Substitutions in a nanobody against a polyketide cyclase family protein

A valine on one of the target's strands offered a greasy foothold among charged and polar neighbours, and the starting nanobody gathered its CDR2 around it. The target was a polyketide cyclase/dehydrase/lipid transport protein from Intrasporangiaceae, possibly a single domain of it. Nothing here was measured: the structures were computed, and each change in binding was a model's prediction.

Target sequence: MGAAKHKNQNATFTARTTLDPDRVVELAKAAGASVKNSIPGQPFVQYDGGYPGQLNFSVRNIGGRNVLMTFTTSITEAGGGTTVQTKIDGFKTTQPTWMFIPVGPKSLVGYSHYKRFVAALERELKVADTSAAGQLVERPA

Starting nanobody: DVQLQASGGGSVQAGGSLRLSCVASQNIAGIETLGWYRQVPGSQRERVALILLGQEFYAGSVEGRFTISRDNAKNSIYLQMNNLKPEDSAVYYCRAADKYDYWGQGTQVTVSS

Backbone model:
Amino acid sequence: MGAAKHKNQNATFTARTTLDPDRVVELAKAAGASVKNSIPGQPFVQYDGGYPGQLNFSVRNIGGRNVLMTFTTSITEAGGGTTVQTKIDGFKTTQPTWMFIPVGPKSLVGYSHYKRFVAALERELKVADTSAAGQLVERPA
Amino acid sequence: DVQLQASGGGSVQAGGSLRLSCVASQNIAGIETLGWYRQVPGSQRERVALILLGQEFYAGSVEGRFTISRDNAKNSIYLQMNNLKPEDSAVYYCRAADKYDYWGQGTQVTVSS
Repeated sequence: MGAAKHKNQNATFTARTTLDPDRVVELAKAAGASVKNSIPGQPFVQYDGGYPGQLNFSVRNIGGRNVLMTFTTSITEAGGGTTVQTKIDGFKTTQPTWMFIPVGPKSLVGYSHYKRFVAALERELKVADTSAAGQLVERPA
Repeated sequence: DVQLQASGGGSVQAGGSLRLSCVASQNIAGIETLGWYRQVPGSQRERVALILLGQEFYAGSVEGRFTISRDNAKNSIYLQMNNLKPEDSAVYYCRAADKYDYWGQGTQVTVSS
């Protein structure tokens, strides 16, 4: 009890950009819309609305009827620039077992799509602002 | 237009429990997204619990201690908070979302050592 359920459950992407917050909102929504598979029924990222400066996303499959993970992109203006942070804030794990005994590591469901979102967001930021810089920390303290 | 009224906050000693309630002005049975957020002055709102398409998600800091639930007959959303810690002190806001986002006005929770 008390230990993290998965090493990456607190993964955090942080970026700085000179773009204004409204433009970053547009780019984050575009990044979310870009995360999908060509095979029908495979997971995708959906924008789930938000609060000003906070965009909610989910990783879903089964045509949007099942949620694998949720994450939030926060956008704040400070110091003449814009800080963008994307954190996982809802997750599930799975673990293979044999006779009720764990036989492999836990998996963080939907994490690959979270990483694709982060990569897409960083690409969108860099295209619009070549000076933008971001970092994904998969195991923050 | 859905209006949300949050209540149930208050002061409690560490280790105590509180149950927050959020009453909607109309039927919530079809609402896809229901949640509880909290905010400490000077910080952004943090989501602590979510019901999305009947699936529950919790922030790591509250997992095992907090439980979100809904009662469609009462048009209500609840947050049962157990084993409260001083770091749980915040204003708590309920959220309901479908095509539009709706937020409650907030209820203060204060946990003293």

Numbering is sequential along each chain and follows no antibody scheme. At the start, the binder's CDR2 covered target V67 and the nearby stretch from G90 to K92. The framework contributed too, with binder R47 forming a salt bridge to target D89 and binder W103 resting on target Y51. Each variant was made from the best design so far, called the template, and compared with it.

The first variant was L53Y/D101R. Binder L53, in CDR2, lay against target R65, while binder D101, in CDR3, hydrogen-bonded to the backbone of target G50. With these substitutions, predicted binding suffered severely. The model could not place the nanobody with confidence. A bulky ring at 53 or a reversed charge at 101 might have been responsible, but the pair could not be separated.

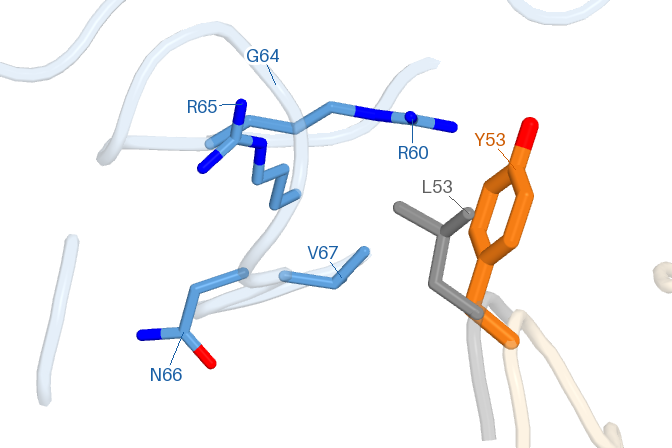
L53Y beside target R60, R65 and V67, with the old side chain gray, the new one orange and target residues blue, as in the other close-ups. These views use one predicted model apiece and draw its polar contacts as dashes; the text counts only contacts that most of the models share.

E32D/L53V shortened two binder side chains: E32 in CDR1, which formed a salt bridge with target R60, and L53, the neighbour of target R65. Judged against the template, this variant's predicted hold was neither firmer nor looser. D32 lost the bridge, probably for lack of reach, while V53 touched both R65 and V67 of the target. Elsewhere, binder D101 met target G49 and binder Q44 left target Q54. Gains and losses may have cancelled, and the starting design remained the template.

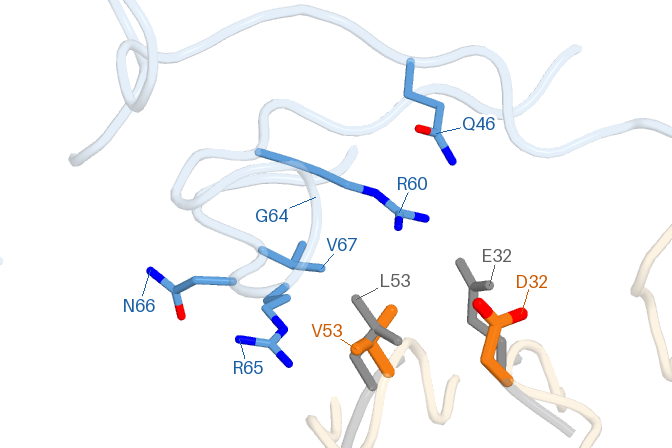
L53V and E32D, with target R60, R65 and V67 among the residues drawn.

In L50I/D101L, the binder's CDR2 residue L50, which only grazed target T70, became its isomer, and D101 gave up the carboxylate that bonded to the target's G50 backbone. From what the model said, the pair likely enhanced binding. I50 still only brushed T70 and L101 had no lasting partner, but the nanobody shifted on the target.

Binder E46 gained a salt bridge to target K87, binder R47 moved its hydrogen bond from target T70 to T72, and binder F57 now reached T70. Binder Q44 and R45 stopped packing against target Q54 and Y51, respectively. The benefit plausibly came from this new seating, although neither substitution could be credited alone. The variant became the template.

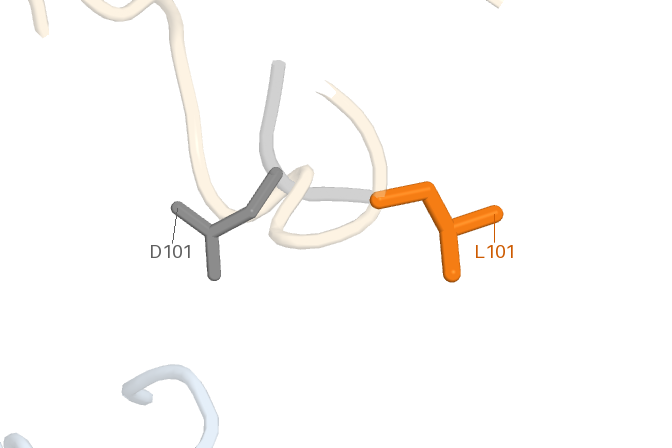
D101L, with the old binder laid onto the new pose and no target residue close enough to be drawn.

T33N/E56F altered binder T33 in CDR1 and E56 in CDR2, neither of which had a persistent contact with the target. In the computation, the pair appeared to compromise binding badly. No reliable binding position emerged, and the old contacts offered no explanation.

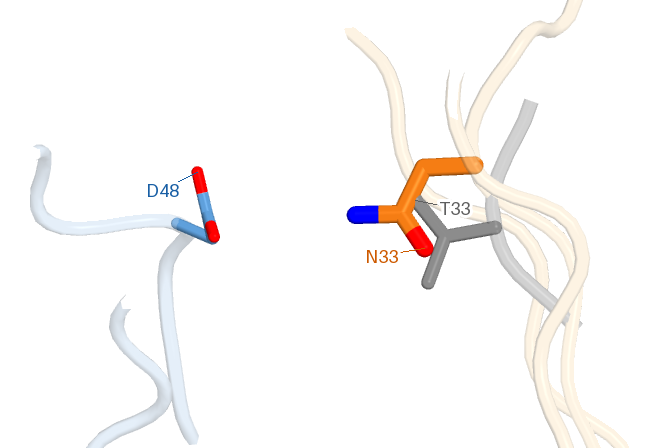
The T33N substitution near target D48.

F57L addressed a central CDR2 residue, whose ring spread across target V67, T70, G90, F91 and K92. Predicted binding by this variant trailed that of the template by a wide margin. The complex had no dependable arrangement. Leucine is hydrophobic but smaller and not flat, so with these binder neighbours it may have covered the patch too poorly.

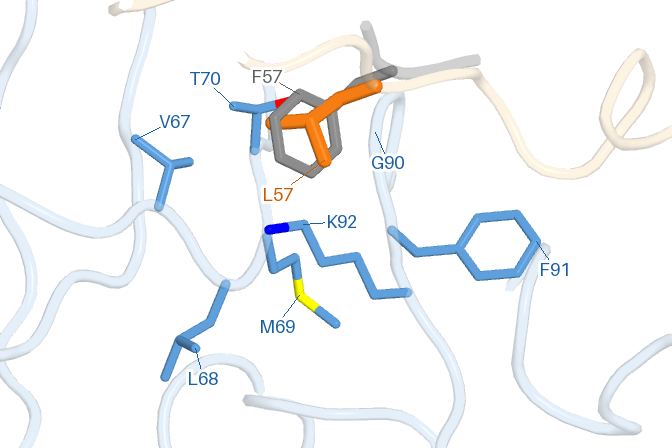
F57L among target V67, T70, G90, F91 and K92.

F57W put a larger ring on the same target patch, between V67 and K92. Per the model, binding moved sharply downward. The nanobody's placement became uncertain, suggesting that aromatic character was not sufficient and that the indole was too large or wrongly shaped for the space.

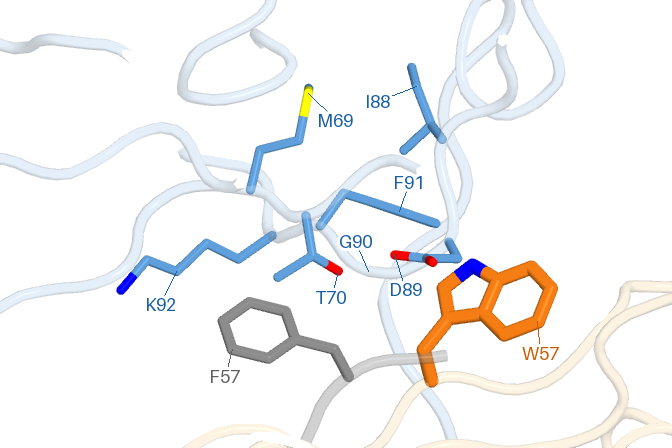
F57W beside target T70 and the stretch from I88 to K92.

I50L/F57L restored the binder's original leucine at the edge of target T70 and removed the ring from the patch around target G90. Here, predicted binding suffered heavily. The model found no convincing complex. Since F57L had done as much alone, the variant said little about position 50.

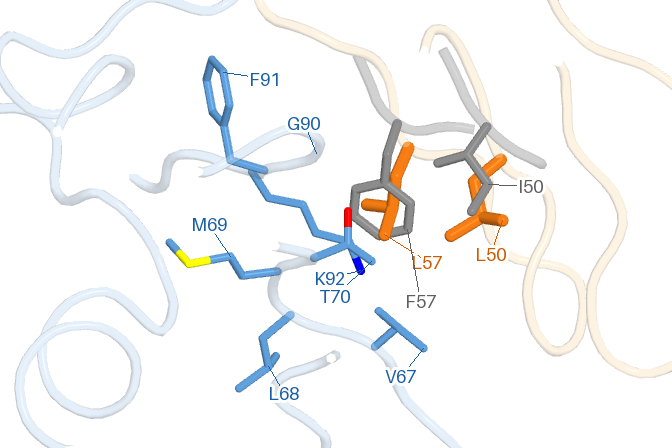
F57L and I50L, with target V67, T70 and G90 to K92 among the residues drawn.

I50Q/F57E made the same binder positions polar, one bordering target T70 and the other covering the surface from target V67 to K92. Against the template, the variant's modelled hold was far looser. It lacked a trustworthy binding position. Burying a carboxylate on a largely nonpolar patch near target D89 would be costly, though the glutamine may also have contributed.

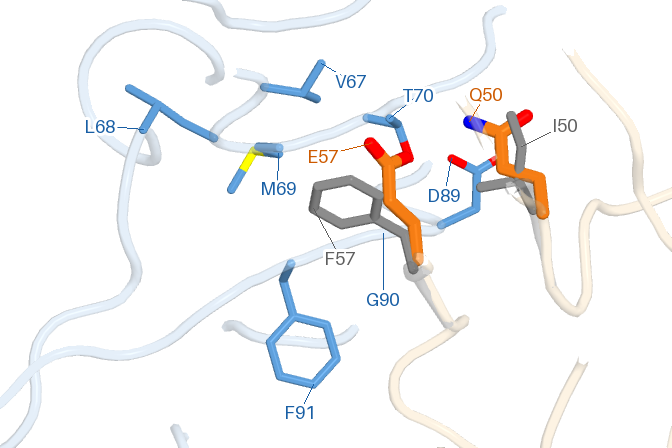
F57E and I50Q near target V67, T70 and D89, with the variant laid onto the earlier design's pose.

T33N/F57L combined a change at the binder's noncontacting T33 with removal of the ring that lay on target G90 and F91. The model indicated that the pair likely diminished binding greatly. Again it could not seat the nanobody, so the asparagine gave no sign of compensating for the leucine.

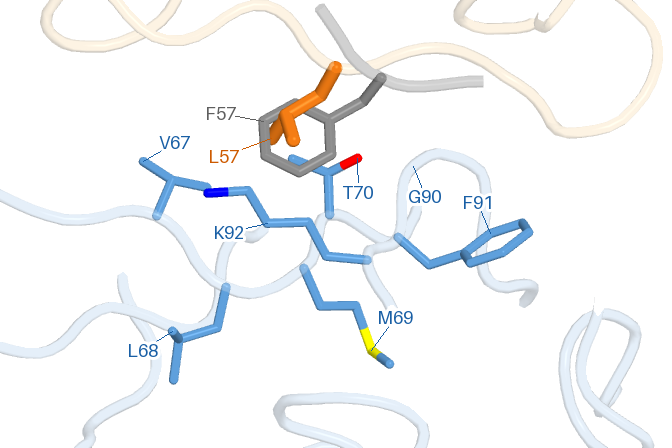
F57L from this pair, with target V67 to T70 and G90 to K92.

T33N was then tried alone, at a CDR1 position with no regular target partner. By prediction, it appeared to compromise binding severely. No credible complex formed, and lost contacts could not account for that. The branched threonine may have supported the shape of the binder's loops. Its replacement was also enough to explain the T33N/E56F result, leaving the effect of E56F unknown.

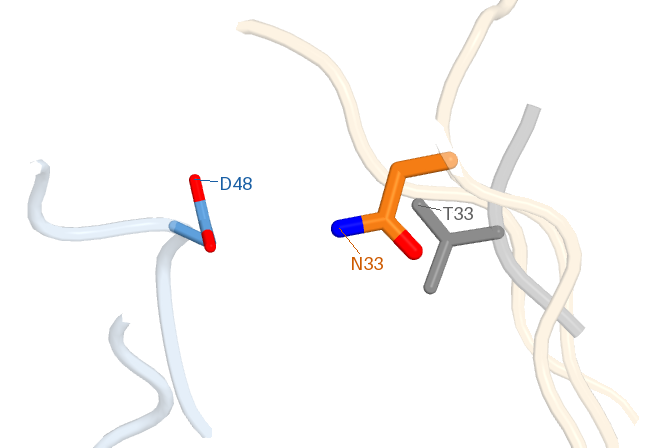
T33N as a single substitution, with target D48.

Q55F/A59D changed two binder CDR2 residues that bonded to the target's main chain. Q55 hydrogen-bonded to the backbone of target V67, while A59 sat against target D89 and shared a backbone-to-backbone hydrogen bond with it. The variant's computed binding fell far behind the template's. Its position was unresolved. Phenylalanine cannot reproduce the glutamine's hydrogen bond, and an aspartate beside D89 invites repulsion, so either could have been at fault.

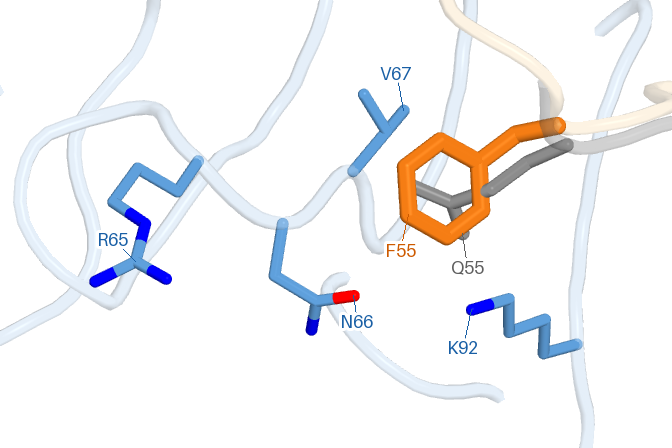
Q55F near target R65, N66, V67 and K92, with the variant laid onto the earlier design's pose.

L52F enlarged a binder CDR2 side chain that rested on target V67. Relative to the template, predicted binding moved steeply downward. The model offered no firm placement. A rigid ring may have crowded a spot better suited to a compact aliphatic group.

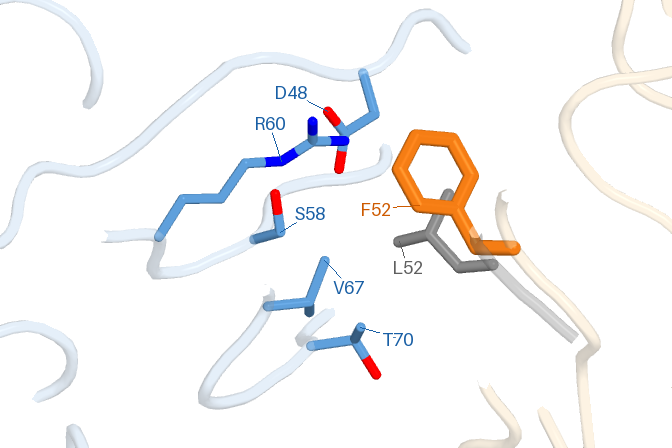
L52F near target R60, V67 and T70, with the variant laid onto the earlier design's pose.

F57Y added just a hydroxyl to the binder ring covering target V67, T70 and G90 to K92. With this substitution, modelled binding suffered greatly. No well-defined complex remained. The hydroxyl may have lacked room or a hydrogen-bond partner, which would agree with the result for the larger tryptophan.

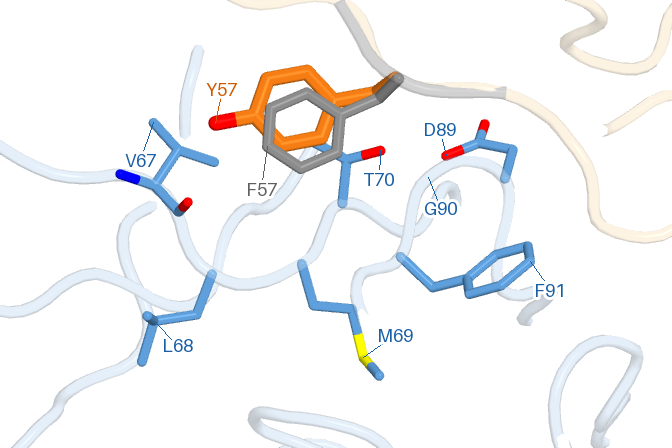
F57Y near target V67, T70, D89 and F91, with the variant laid onto the earlier design's pose.

K99R exchanged one positive side chain for another in the binder's CDR3, where the lysine made no sustained contact with the target. Compared with the template, the variant's predicted hold was firmer. The arginine made no sustained contact either, so the interface did not explain the gain, and an effect on loop conformation was only a possibility. K99R joined L50I and D101L in the template.

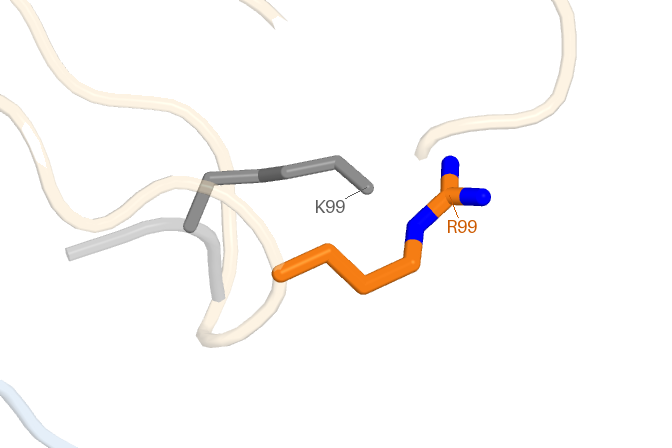
K99R, with no target residue close enough to be drawn.

L52P/R95S replaced the binder leucine on target V67 and the CDR3 arginine that now lay along target Y51. From the model's account, the pair likely diminished binding drastically. The nanobody could not be positioned reliably. Proline could have distorted the CDR2 backbone, and serine is probably too short to reach the tyrosine, but their effects were not separated.

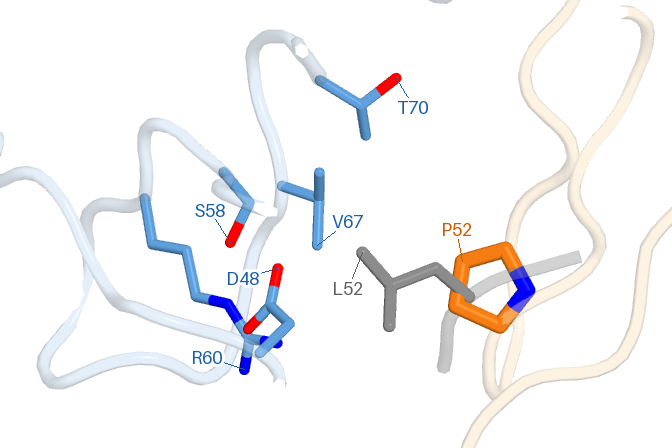
L52P near target R60, V67 and T70, with the variant laid onto the earlier design's pose.

F57L was tried on the template carrying R99, in which the binder's ring touched target L68 as well as V67, T70, G90, F91 and K92. In the prediction, it appeared to compromise binding heavily. The complex was again ill-defined, so the CDR3 change had evidently not made room for this substitution in CDR2.

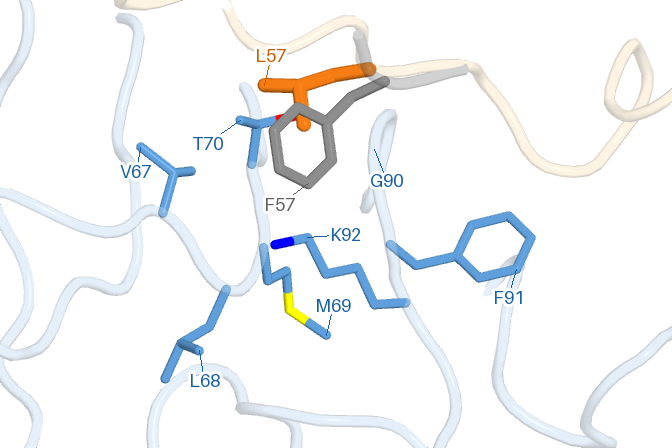
F57L in the R99 background, among target V67 to T70 and G90 to K92.

T33N was also made on this template, where binder T33 still had no stable target contact. The variant's predicted binding trailed far behind. Once more no confident placement was found, consistent with an indirect structural role for the threonine.

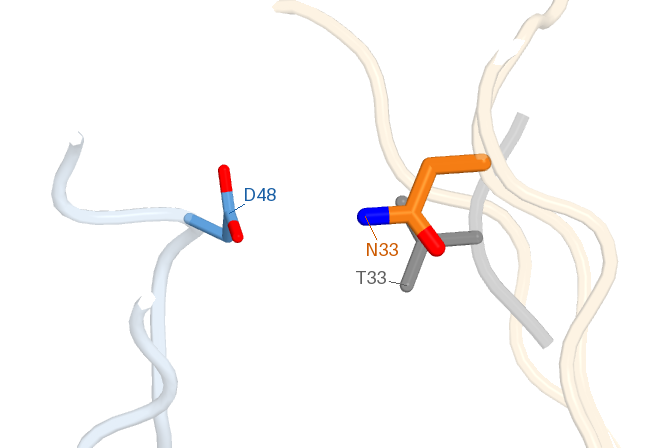
T33N in the R99 background, near target D48.

L52I/F57L changed neighbouring binder side chains that both touched target V67, with F57 also spanning target L68, T70 and G90 to K92. Per the model, binding moved upward. I52 kept the contact with V67, while L57 touched only G90 and K92, and binder Y37 lost a contact with target Y51.

The shrunken footprint did not explain the gain. However, F57L alone had been strongly unfavorable on this same template, so isoleucine at 52 changed the response to leucine at 57, perhaps by repacking CDR2. L52I was never tested alone, which left open whether L57 added anything. Both substitutions were kept.

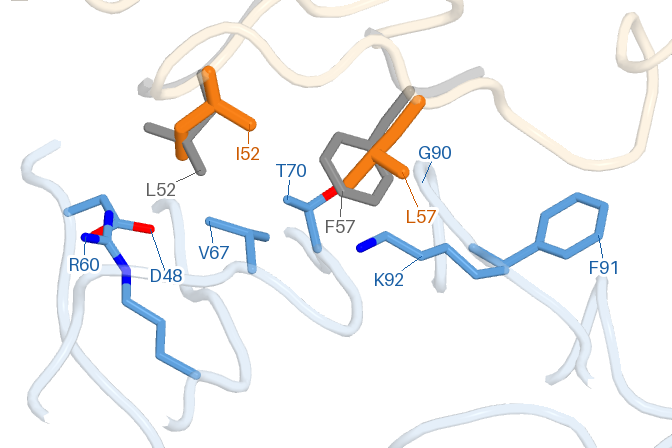
F57L and L52I, with target V67, T70 and G90 to K92 among the residues drawn.

That variant was the best overall, carrying L50I, L52I, F57L, K99R and D101L. It was predicted to bind far better than the starting design, with an interface modelled at moderate confidence.

Final nanobody: DVQLQASGGGSVQAGGSLRLSCVASQNIAGIETLGWYRQVPGSQRERVAIIILGQELYAGSVEGRFTISRDNAKNSIYLQMNNLKPEDSAVYYCRAADRYLYWGQGTQVTVSS

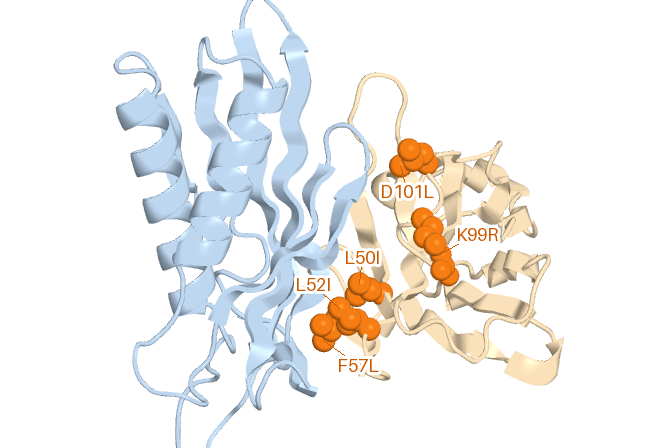
The whole final complex, with the target pale blue, the binder pale orange and the side chains that differ from the start shown as orange spheres.

For this target, the predictions favored compact hydrophobic CDR2 side chains framed by polar contacts. Target V67 suited an aliphatic residue at binder 52, alongside Q55 and its hydrogen bond to the target backbone. Binder 57 needed a nonpolar group over target G90 and K92, chosen together with its neighbour: phenylalanine with L52, or leucine with I52. A small aliphatic residue at binder 53 lay against target R65.

Around that core, the favored design paired binder E46 with target K87 and binder R47 with target D89, and kept the small A59 close to D89. Binder R95 and W103 supplied long or broad surfaces for target Y51. Most of these roles were inferred from the modelled structure without a separate test.

The predictions argued against a ring at binder 52, tyrosine or tryptophan at 57, and asparagine in place of T33. With less certainty, since they came in pairs, they also disfavored proline at 52, rings at 53 or 55, and acids at 57 or 59. Positions without direct target contact still mattered, with the best design holding arginine at 99 and leucine at 101.